Tuning a minibinder against phage antitermination protein Q

The target is bacteriophage antitermination protein Q from Enterobacter roggenkampii, or possibly one domain of it. The binding site is largely helical, with aromatic and leucine side chains lying among many arginines and lysines. The binder has 68 residues, and its two helices are joined by a long loop rich in aspartate and serine. The structures here are modeled, so read every effect on binding as a prediction, not a measurement.

Target sequence: LMMSLWDALRMNMMISYQELVRTFLRYCYGYDLDYDYQKNICESIWFIYLSQQKEVKIQSRVKRKLLALTWLAIQERARVVGGKTYNLSNRVLSERLDIARQTWFEIYALRWAELQKIVSDFDELTLEELLRIA

Starting binder: QSSLSSSDDKADEVNDKLISELLRKSAADDDDDDDDDDSSSSSSSVSDSEIFEEFLAILRAQGLLNQQ

Folding the sequences together gives this model.
């Protein structure tokens, strides 16, 4: 089941939406790659992703690795926004997380792409907010 | 060397430490016992909040967060 980022935020609509966008703005477009910002963004995105997976049972072992992937996806995006050519390959990710190549492609590769999509959507929302307040 | 890449090198070292600790916790949990309810204690599966708190504890232990 695919839910857009907007649908997930609407279902859990709280004051935290604006705070998350502000945090993302500071992390990706500010001078300070503060781990507190990365942590806050990671928490929000990881829980949003898991809420989209409520019809699928996911083992705790897999959830922990998805949390690590969420952390990396945010960092990758920030480096891309900063003008860096930075690309975490399937090989690097699977080796870093100690995931067999077959298991990576069966379970994690699509989920990694989904996490990257959520992060990219937040980047788009952040840019829209920046243009609104400019 | 480039001044722009020095923070990236530190972040990569941080990532390696975080992932290593997270993998250590995954191995210690041994979630493969989910199917053996009769043979194990009645402990339930780890909640999502507990998993994130484990991650927070790793971040704090490495001194990465400004607040405890």
């Amino acid at each position: 089941l695919m839910m857009s980022l907007w649908d997930a935020l609407r279902m859990n609509m709280m004051i935290s939406y604006q705070e998350l966008v502000r945090t993302f703005l500071r992390y990706c477009y500010g001078y300070d790659l503060d781990y507190d910002y990365q942590k806050n963004i990671c928490e929000s995105i990881w829980f949003i992703y898991l809420s989209q997976q409520k019809e699928v049972k996911i083992q705790s072992r897999v959830k922990r690795k998805l949390l690590a992937l969420t952390w990396l996806a945010i960092q990758e995006r920030a480096r891309v926004v900063g003008g860096k050519t930075y690309n975490l390959s399937n090989r690097v990710l699977s080796e870093r997380l100690d995931i067999a190549r077959q298991t990576w492609f069966e379970i994690y590769a699509l989920r990694w792409a989904e996490l990257q999509k959520i992060v990219s959507d937040f980047d788009e929302l952040t840019l829209e907010e920046l243009l609104r307040i400019a | 060397q480039s001044s722009l890449s020095s923070s990236d090198d530190k972040a990569d070292e941080v990532n390696d430490k975080l992932i290593s600790e997270l993998l250590r916790k995954s191995a210690a949990d041994d979630d493969d016992d989910d199917d053996d309810d009769d043979s194990s204690s009645s402990s339930s599966s780890v909640s999502d909040s507990e998993i994130f708190e484990e991650f927070l504890a790793i971040l704090r232990a490495q001194g990465l967060l400004n607040q405890q």

Each variant is made from the parent sequence, meaning the best design so far, and is compared with it. Mutations are always in the binder, and residues of protein Q are marked as the target's.

Will D38E and L64V let the binder engage the target more strongly? Loop residue D38 has no steady contact, while L64 rests on target Y35. No, predicted binding is about as strong, and the parent sequence stays. E38 remains free and V64 still reaches target Y35, so a smaller hydrophobic side chain seems sufficient there.

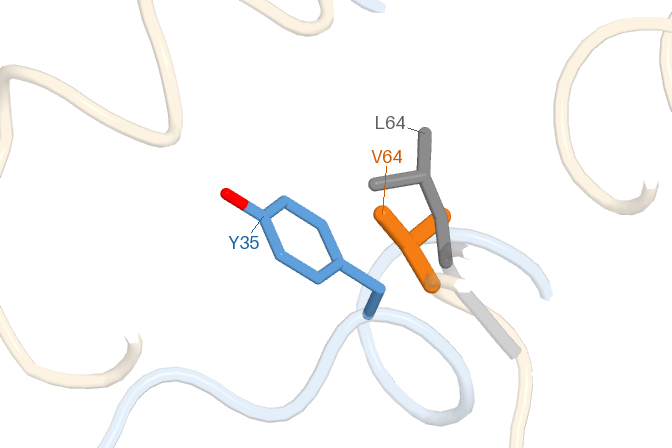
L64V beside target Y35, with the old side chain gray, the new one orange and target residues blue. Throughout, dashed lines are the polar contacts of just the one model drawn; the discussion ignores those that don't recur across predictions.

Are S3Q and D34A neutral as far as binding goes? Both positions lie in loops and have no lasting hold on the target. Yes, the pair is predicted to be neutral, and it is not kept. Neither new side chain finds a steady partner, which probably explains the indifference.

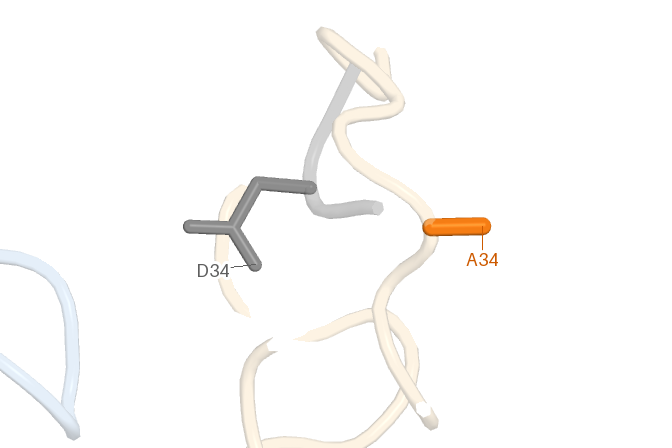
D34A, with the old binder laid onto the new pose and no target residue close enough to draw.

Suppose S6M, A11V, D35S and S40D were present. Would this become a poorer binder? A11, in the first helix, only grazes target Y35, Q75 and R79, and the three loop residues have no steady contacts. No, it is predicted to be a better one, and all four mutations enter the parent sequence. V11 packs against target Q75 and R79, while M6 lies on target Y35 and makes a backbone hydrogen bond to target K84. S35 and D40 stay free. Added nonpolar packing is the likely benefit, though no mutation is tested alone.

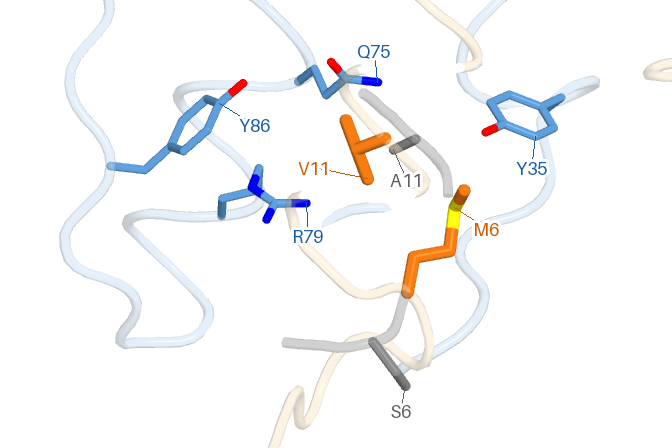
A11V and S6M with target Y35, Q75, R79 and Y86.

If we make D8A, L23Y and F55M, do we lose affinity? In the first helix, D8 forms salt bridges with target R79 and K84, and L23 contacts target K65 and L97. In the second, F55 lies against target L67 and W71. Yes, predicted affinity falls sharply, and no reliable pose emerges. Losing a charge pair, crowding a leucine site and removing an aromatic ring could each contribute.

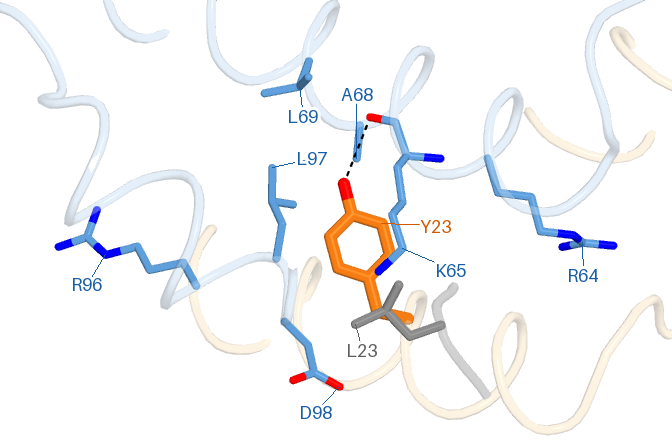
L23Y with nearby target residues, including K65 and L97.

Imagine a version differing from the parent sequence only by L4R, V14R, I19F and L56F. How would its affinity compare? L4 brushes target Y31 and L33, V14 rests on target Y35, I19 on target R96 and L97, and L56 on target K39. Predicted affinity is much lower. Both phenylalanines reach additional residues, but neither arginine finds a partner, the pose shifts, and N15 loses its hydrogen bond to target W71. The extra bulk may come at the cost of the overall fit.

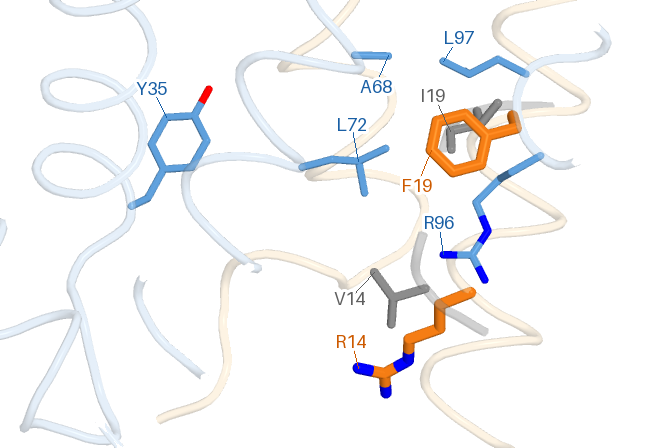
I19F and V14R with target Y35, A68, L72, R96 and L97.

Good or bad for binding: D8F, S49E and N66P? D8 pairs with target R79 and K84, S49 skims target F47, and N66, near the C-terminus, hydrogen-bonds to target D34 and D36. Very bad, by prediction. F8 packs against target L33, R79 and K84, and E49 against target F47, but the salt bridges at position 8 are gone and P66 holds nothing. Proline has no backbone NH or polar side chain to donate a hydrogen bond, and the new packing apparently cannot replace the polar links.

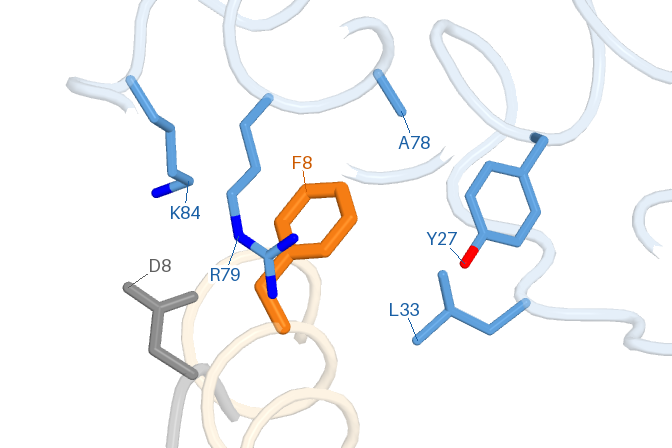
D8F near target L33, R79 and K84, with the old binder laid onto the new pose.

Will D29W and L65H strengthen the binder's hold? D29, at the end of the first helix, makes a salt bridge with target R64, and loop residue L65 lies across target Y35, D36 and K39. No, the predicted hold is far weaker. W29 only packs against the arginine, H65 retains just the tyrosine, and the pose moves. Trading away both a polar link and a leucine's broad contact may unseat the binder.

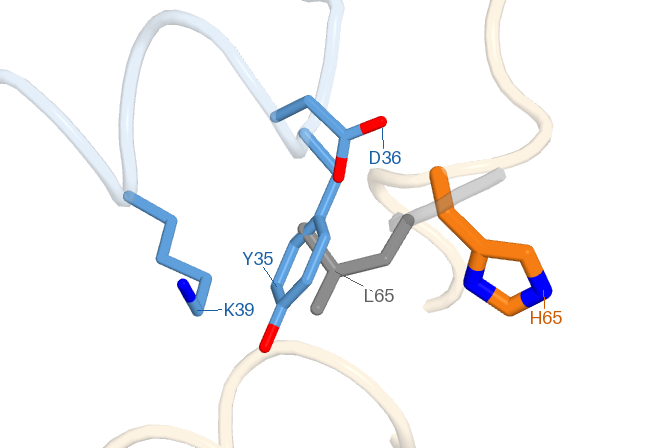
L65H with target Y35, D36 and K39.

Is the combination of S3V, N15Y and V46L neutral? S3 lightly touches target Y31, and V46 target S60 and R64. N15, in the first helix, hydrogen-bonds to target W71 and Q75 and sits against target L72. No, it is predicted to be highly detrimental, leaving no trustworthy pose. N15Y is the main suspect, since a large ring replaces a small amide with specific partners.

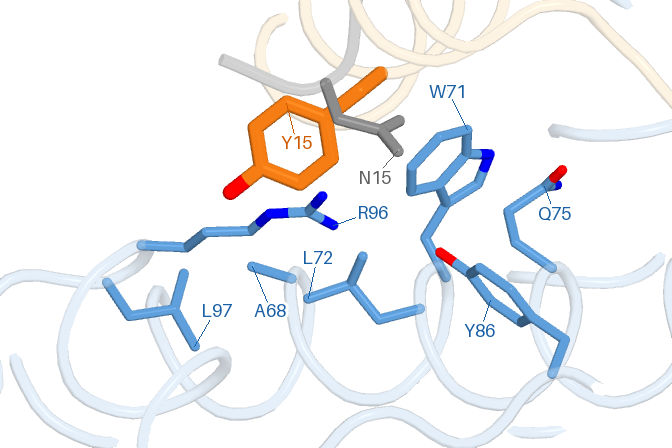
N15Y among target residues including W71, L72 and Q75.

Suppose D48F, S49A, I51N and N66H were present. Would binding be poorer? In the second helix, D48 pairs with target K63 beside target W46, F47 and L50, S49 grazes target F47, and I51 nestles among target W46, S60, K63 and R64. N66 bonds to target D34 and D36. Yes, far poorer in the prediction, and the binder cannot be placed with confidence. Removing a salt bridge and making a well-packed position polar plausibly undermine this helix's grip.

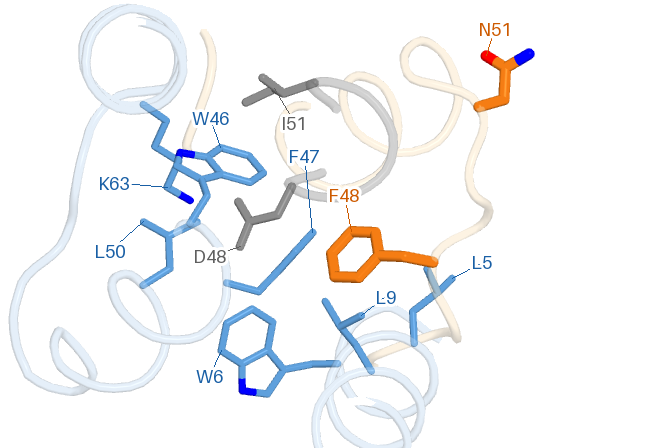
D48F and I51N near target W46, F47, L50 and K63, with the variant laid onto the earlier design's pose.

Do we lose affinity with M6L and I19Q? M6 touches target Y35 and bonds through its backbone to target K84, while I19 lies against target R96 and L97. Yes, expected affinity drops steeply, with no dependable pose. A polar glutamine probably suits the surface around target L97 poorly, although M6L may share the blame.

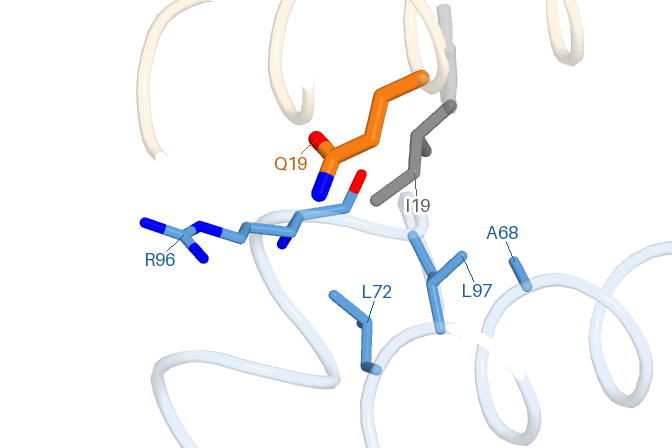
I19Q near target A68, L72, R96 and L97, with the variant laid onto the earlier design's pose.

How would affinity compare with only N15M and S49M added? N15 has its hydrogen bonds to target W71 and Q75, while S49 hardly meets target F47. Predicted affinity is far lower, and the pose is uncertain. Methionine cannot reproduce the amide's bonding, which again suggests that position 15 needs more than bulk.

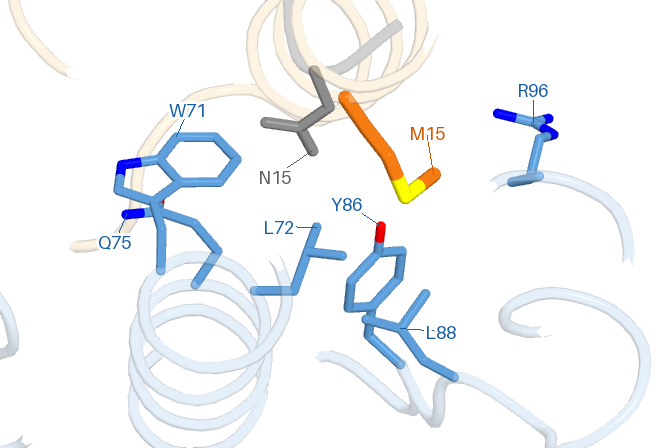
N15M among target residues including W71, L72 and Q75.

Are L4A, D8P and F52M good or bad for binding? L4 is in slight contact with target Y31 and L33, and D8 pairs with target R79 and K84. F52, in the second helix, packs against target K39, E43, W46 and L67. Bad, with a clear predicted loss. A4 stays marginal, P8 gives up the salt bridges, and M52 no longer reaches target K39. Both the missing charge and the missing ring may matter.

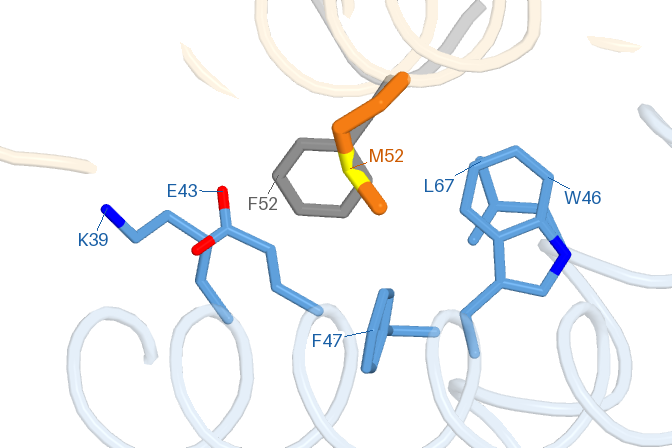
F52M with target K39, E43, W46, F47 and L67.

Will L4M and V14A make the binder engage more strongly? L4 just brushes target Y31 and L33, and V14 sits on target Y35. No, much less strongly, according to the prediction. Neither new residue keeps a steady contact, the pose shifts, and M6 also leaves target Y35. Valine's modest patch of contact may help position the first helix, though L4M could contribute too.

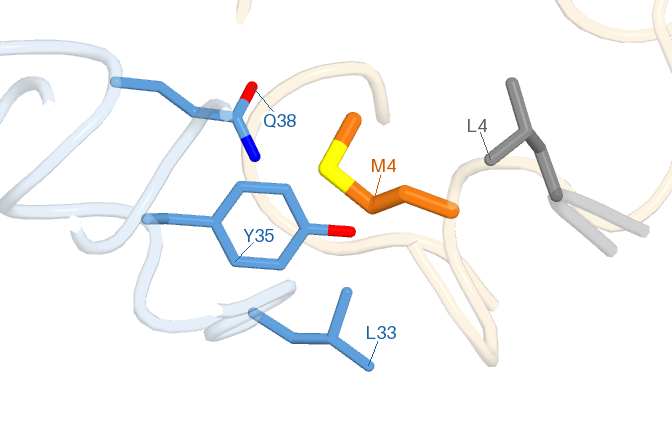
L4M near target L33, Y35 and Q38, with the old binder laid onto the new pose.

Are D12T and E54V neutral changes? D12, in the first helix, forms a salt bridge with target R96, and E54, in the second, forms one with target R64. No, together they are predicted to be severely detrimental, and no convincing pose is found. Each helix loses an acid facing an arginine, and these β-branched replacements also tend to favor helices less.

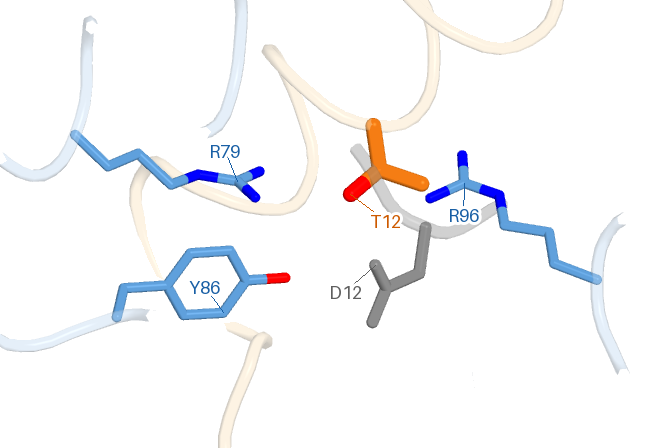
D12T with target R79, Y86 and R96.

Would I51M and L56Y make this a poorer binder? I51 fits among target W46, S60, K63 and R64, and L56 leans on target K39. Yes, a much poorer one is predicted. Y56 adds a hydrogen bond to target E43, but M51 touches only target K63 and L67, and D12 loses its salt bridge to target R96. Isoleucine's compact shape may fill this spot better than a flexible chain.

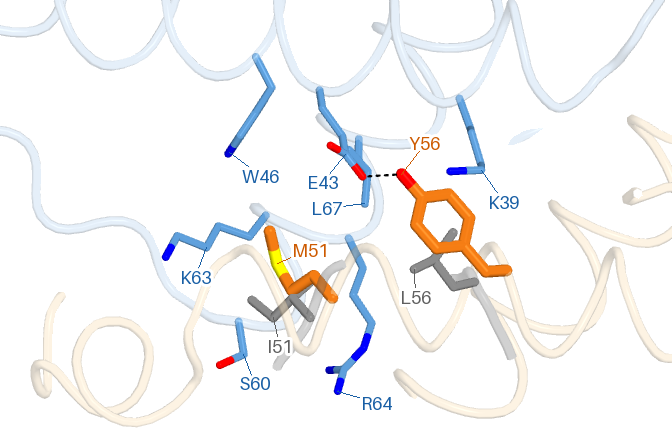
I51M and L56Y with target residues including K39, E43, W46 and K63.

If we make S3Q and D29Q, does affinity fall? S3 grazes target Y31, and D29 is paired with target R64. No, predicted affinity rises, and both mutations join the parent sequence. Q29 hydrogen-bonds to target R64, so a polar link survives without the charge, and N15 gains a hydrogen bond to target Y86. Q3 has no steady partner, while M6 leaves target Y35 and D8 loses target K84. These mixed changes do not clearly explain the gain.

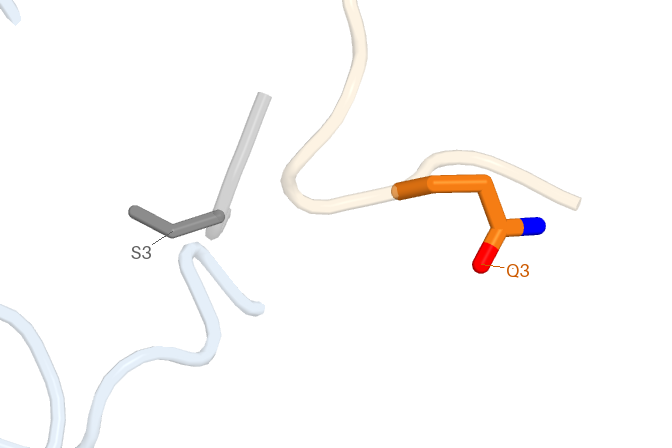
S3Q, with the old binder laid onto the new pose and no target residue near enough to draw.

Imagine adding only D12E, V14T, D30I and D37N. How would affinity compare? D12 now bonds to target Y86 as well as R96. V14, D30 and D37 lightly touch target Y35, R61 and Q59, respectively. Predicted affinity is much lower, without a credible pose. Glutamate preserves the charge at position 12, so its extra length may be the problem, but the other mutations cannot be ruled out.

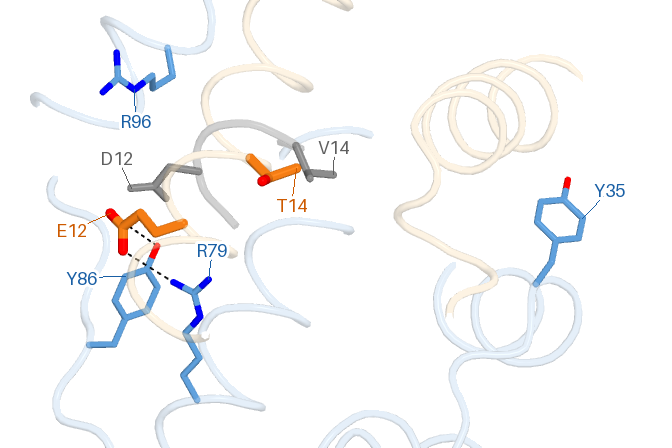
D12E and V14T with target Y35, R79, Y86 and R96.

Good or bad for binding: D30E, D34A and D37R? In the long loop, D30 skims target R61, D34 is free, and D37 skims target Q59. Good, by prediction, and all three are carried forward. R37 forms a salt bridge with target E106, packs against target I107 and makes a backbone hydrogen bond to target Q59. Binder D36 also settles on target Y108. E30 and A34 make only glancing contact, so the arginine, which can reach an acid that aspartate would repel, is the likeliest contributor.

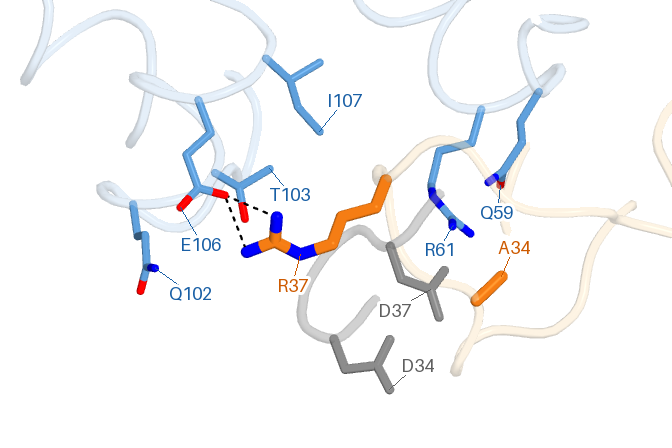
D37R and D34A with target residues including Q59, E106 and I107.

Will N15D and F52M let the binder engage more strongly? N15 hydrogen-bonds to target W71, Q75 and Y86 and touches target L72, while F52 contacts target K39, E43, W46 and L67. No, predicted binding is far weaker. D15 bonds to target Y35, W71 and Q75 but loses target Y86 and L72, and M52 again misses target K39. The earlier variant containing F52M suffered less, hinting that a charge is unwelcome at position 15, though the backgrounds differ.

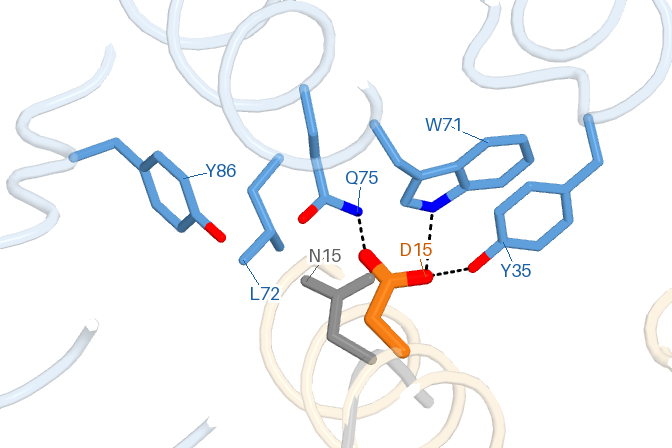
N15D with target Y35, W71, L72, Q75 and Y86.

The best design overall carries S3Q, S6M, A11V, D29Q, D30E, D34A, D35S, D37R and S40D. Its predicted binding is far better than that of the start, and its interface is modeled with confidence.

Final binder: QSQLSMSDDKVDEVNDKLISELLRKSAAQEDDDASDRDSDSSSSSVSDSEIFEEFLAILRAQGLLNQQ

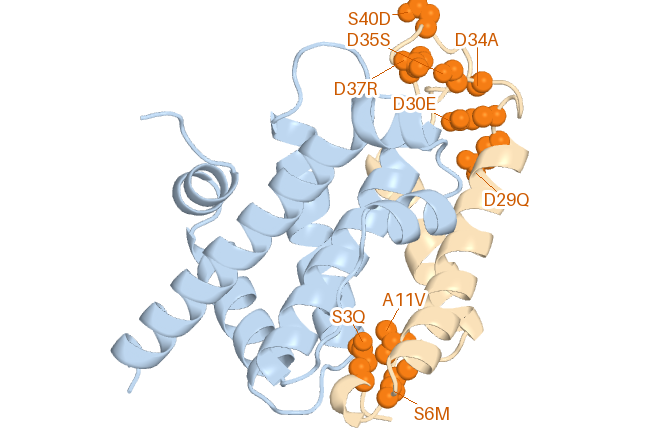
The final complex, with the target pale blue, the binder pale orange and side chains that differ from the start as orange spheres.

What does this target want from a binder? The predictions favor a hydrophobic face across both helices: V11 against target R79 and Y86, I19 and L23 by target L97, I51 and F52 around target W46, and F55 on target L67 and W71. Within that face they favor a small neutral amide, N15, bonded to target W71, Q75 and Y86. Around it they favor acids that meet the target's bases, with D8 at target R79, D12 at target R96, D48 at target K63 and E54 at target R64. The loops add R37 opposite target E106, L65 on target Y35 and a hydrogen bond donor, N66, at target D36. In the final model, Q3 and L4 also settle near target L33.

The predictions disfavor replacing N15 or F52, stripping those acids, putting polar residues at 19 or 51, and changing V14 despite its light contact. Adding aromatic bulk never pays off here, even when it creates contacts. Because the mutations come in groups, these preferences are inferences, but the gains all arise from changing loosely engaged or peripheral positions while leaving the core intact.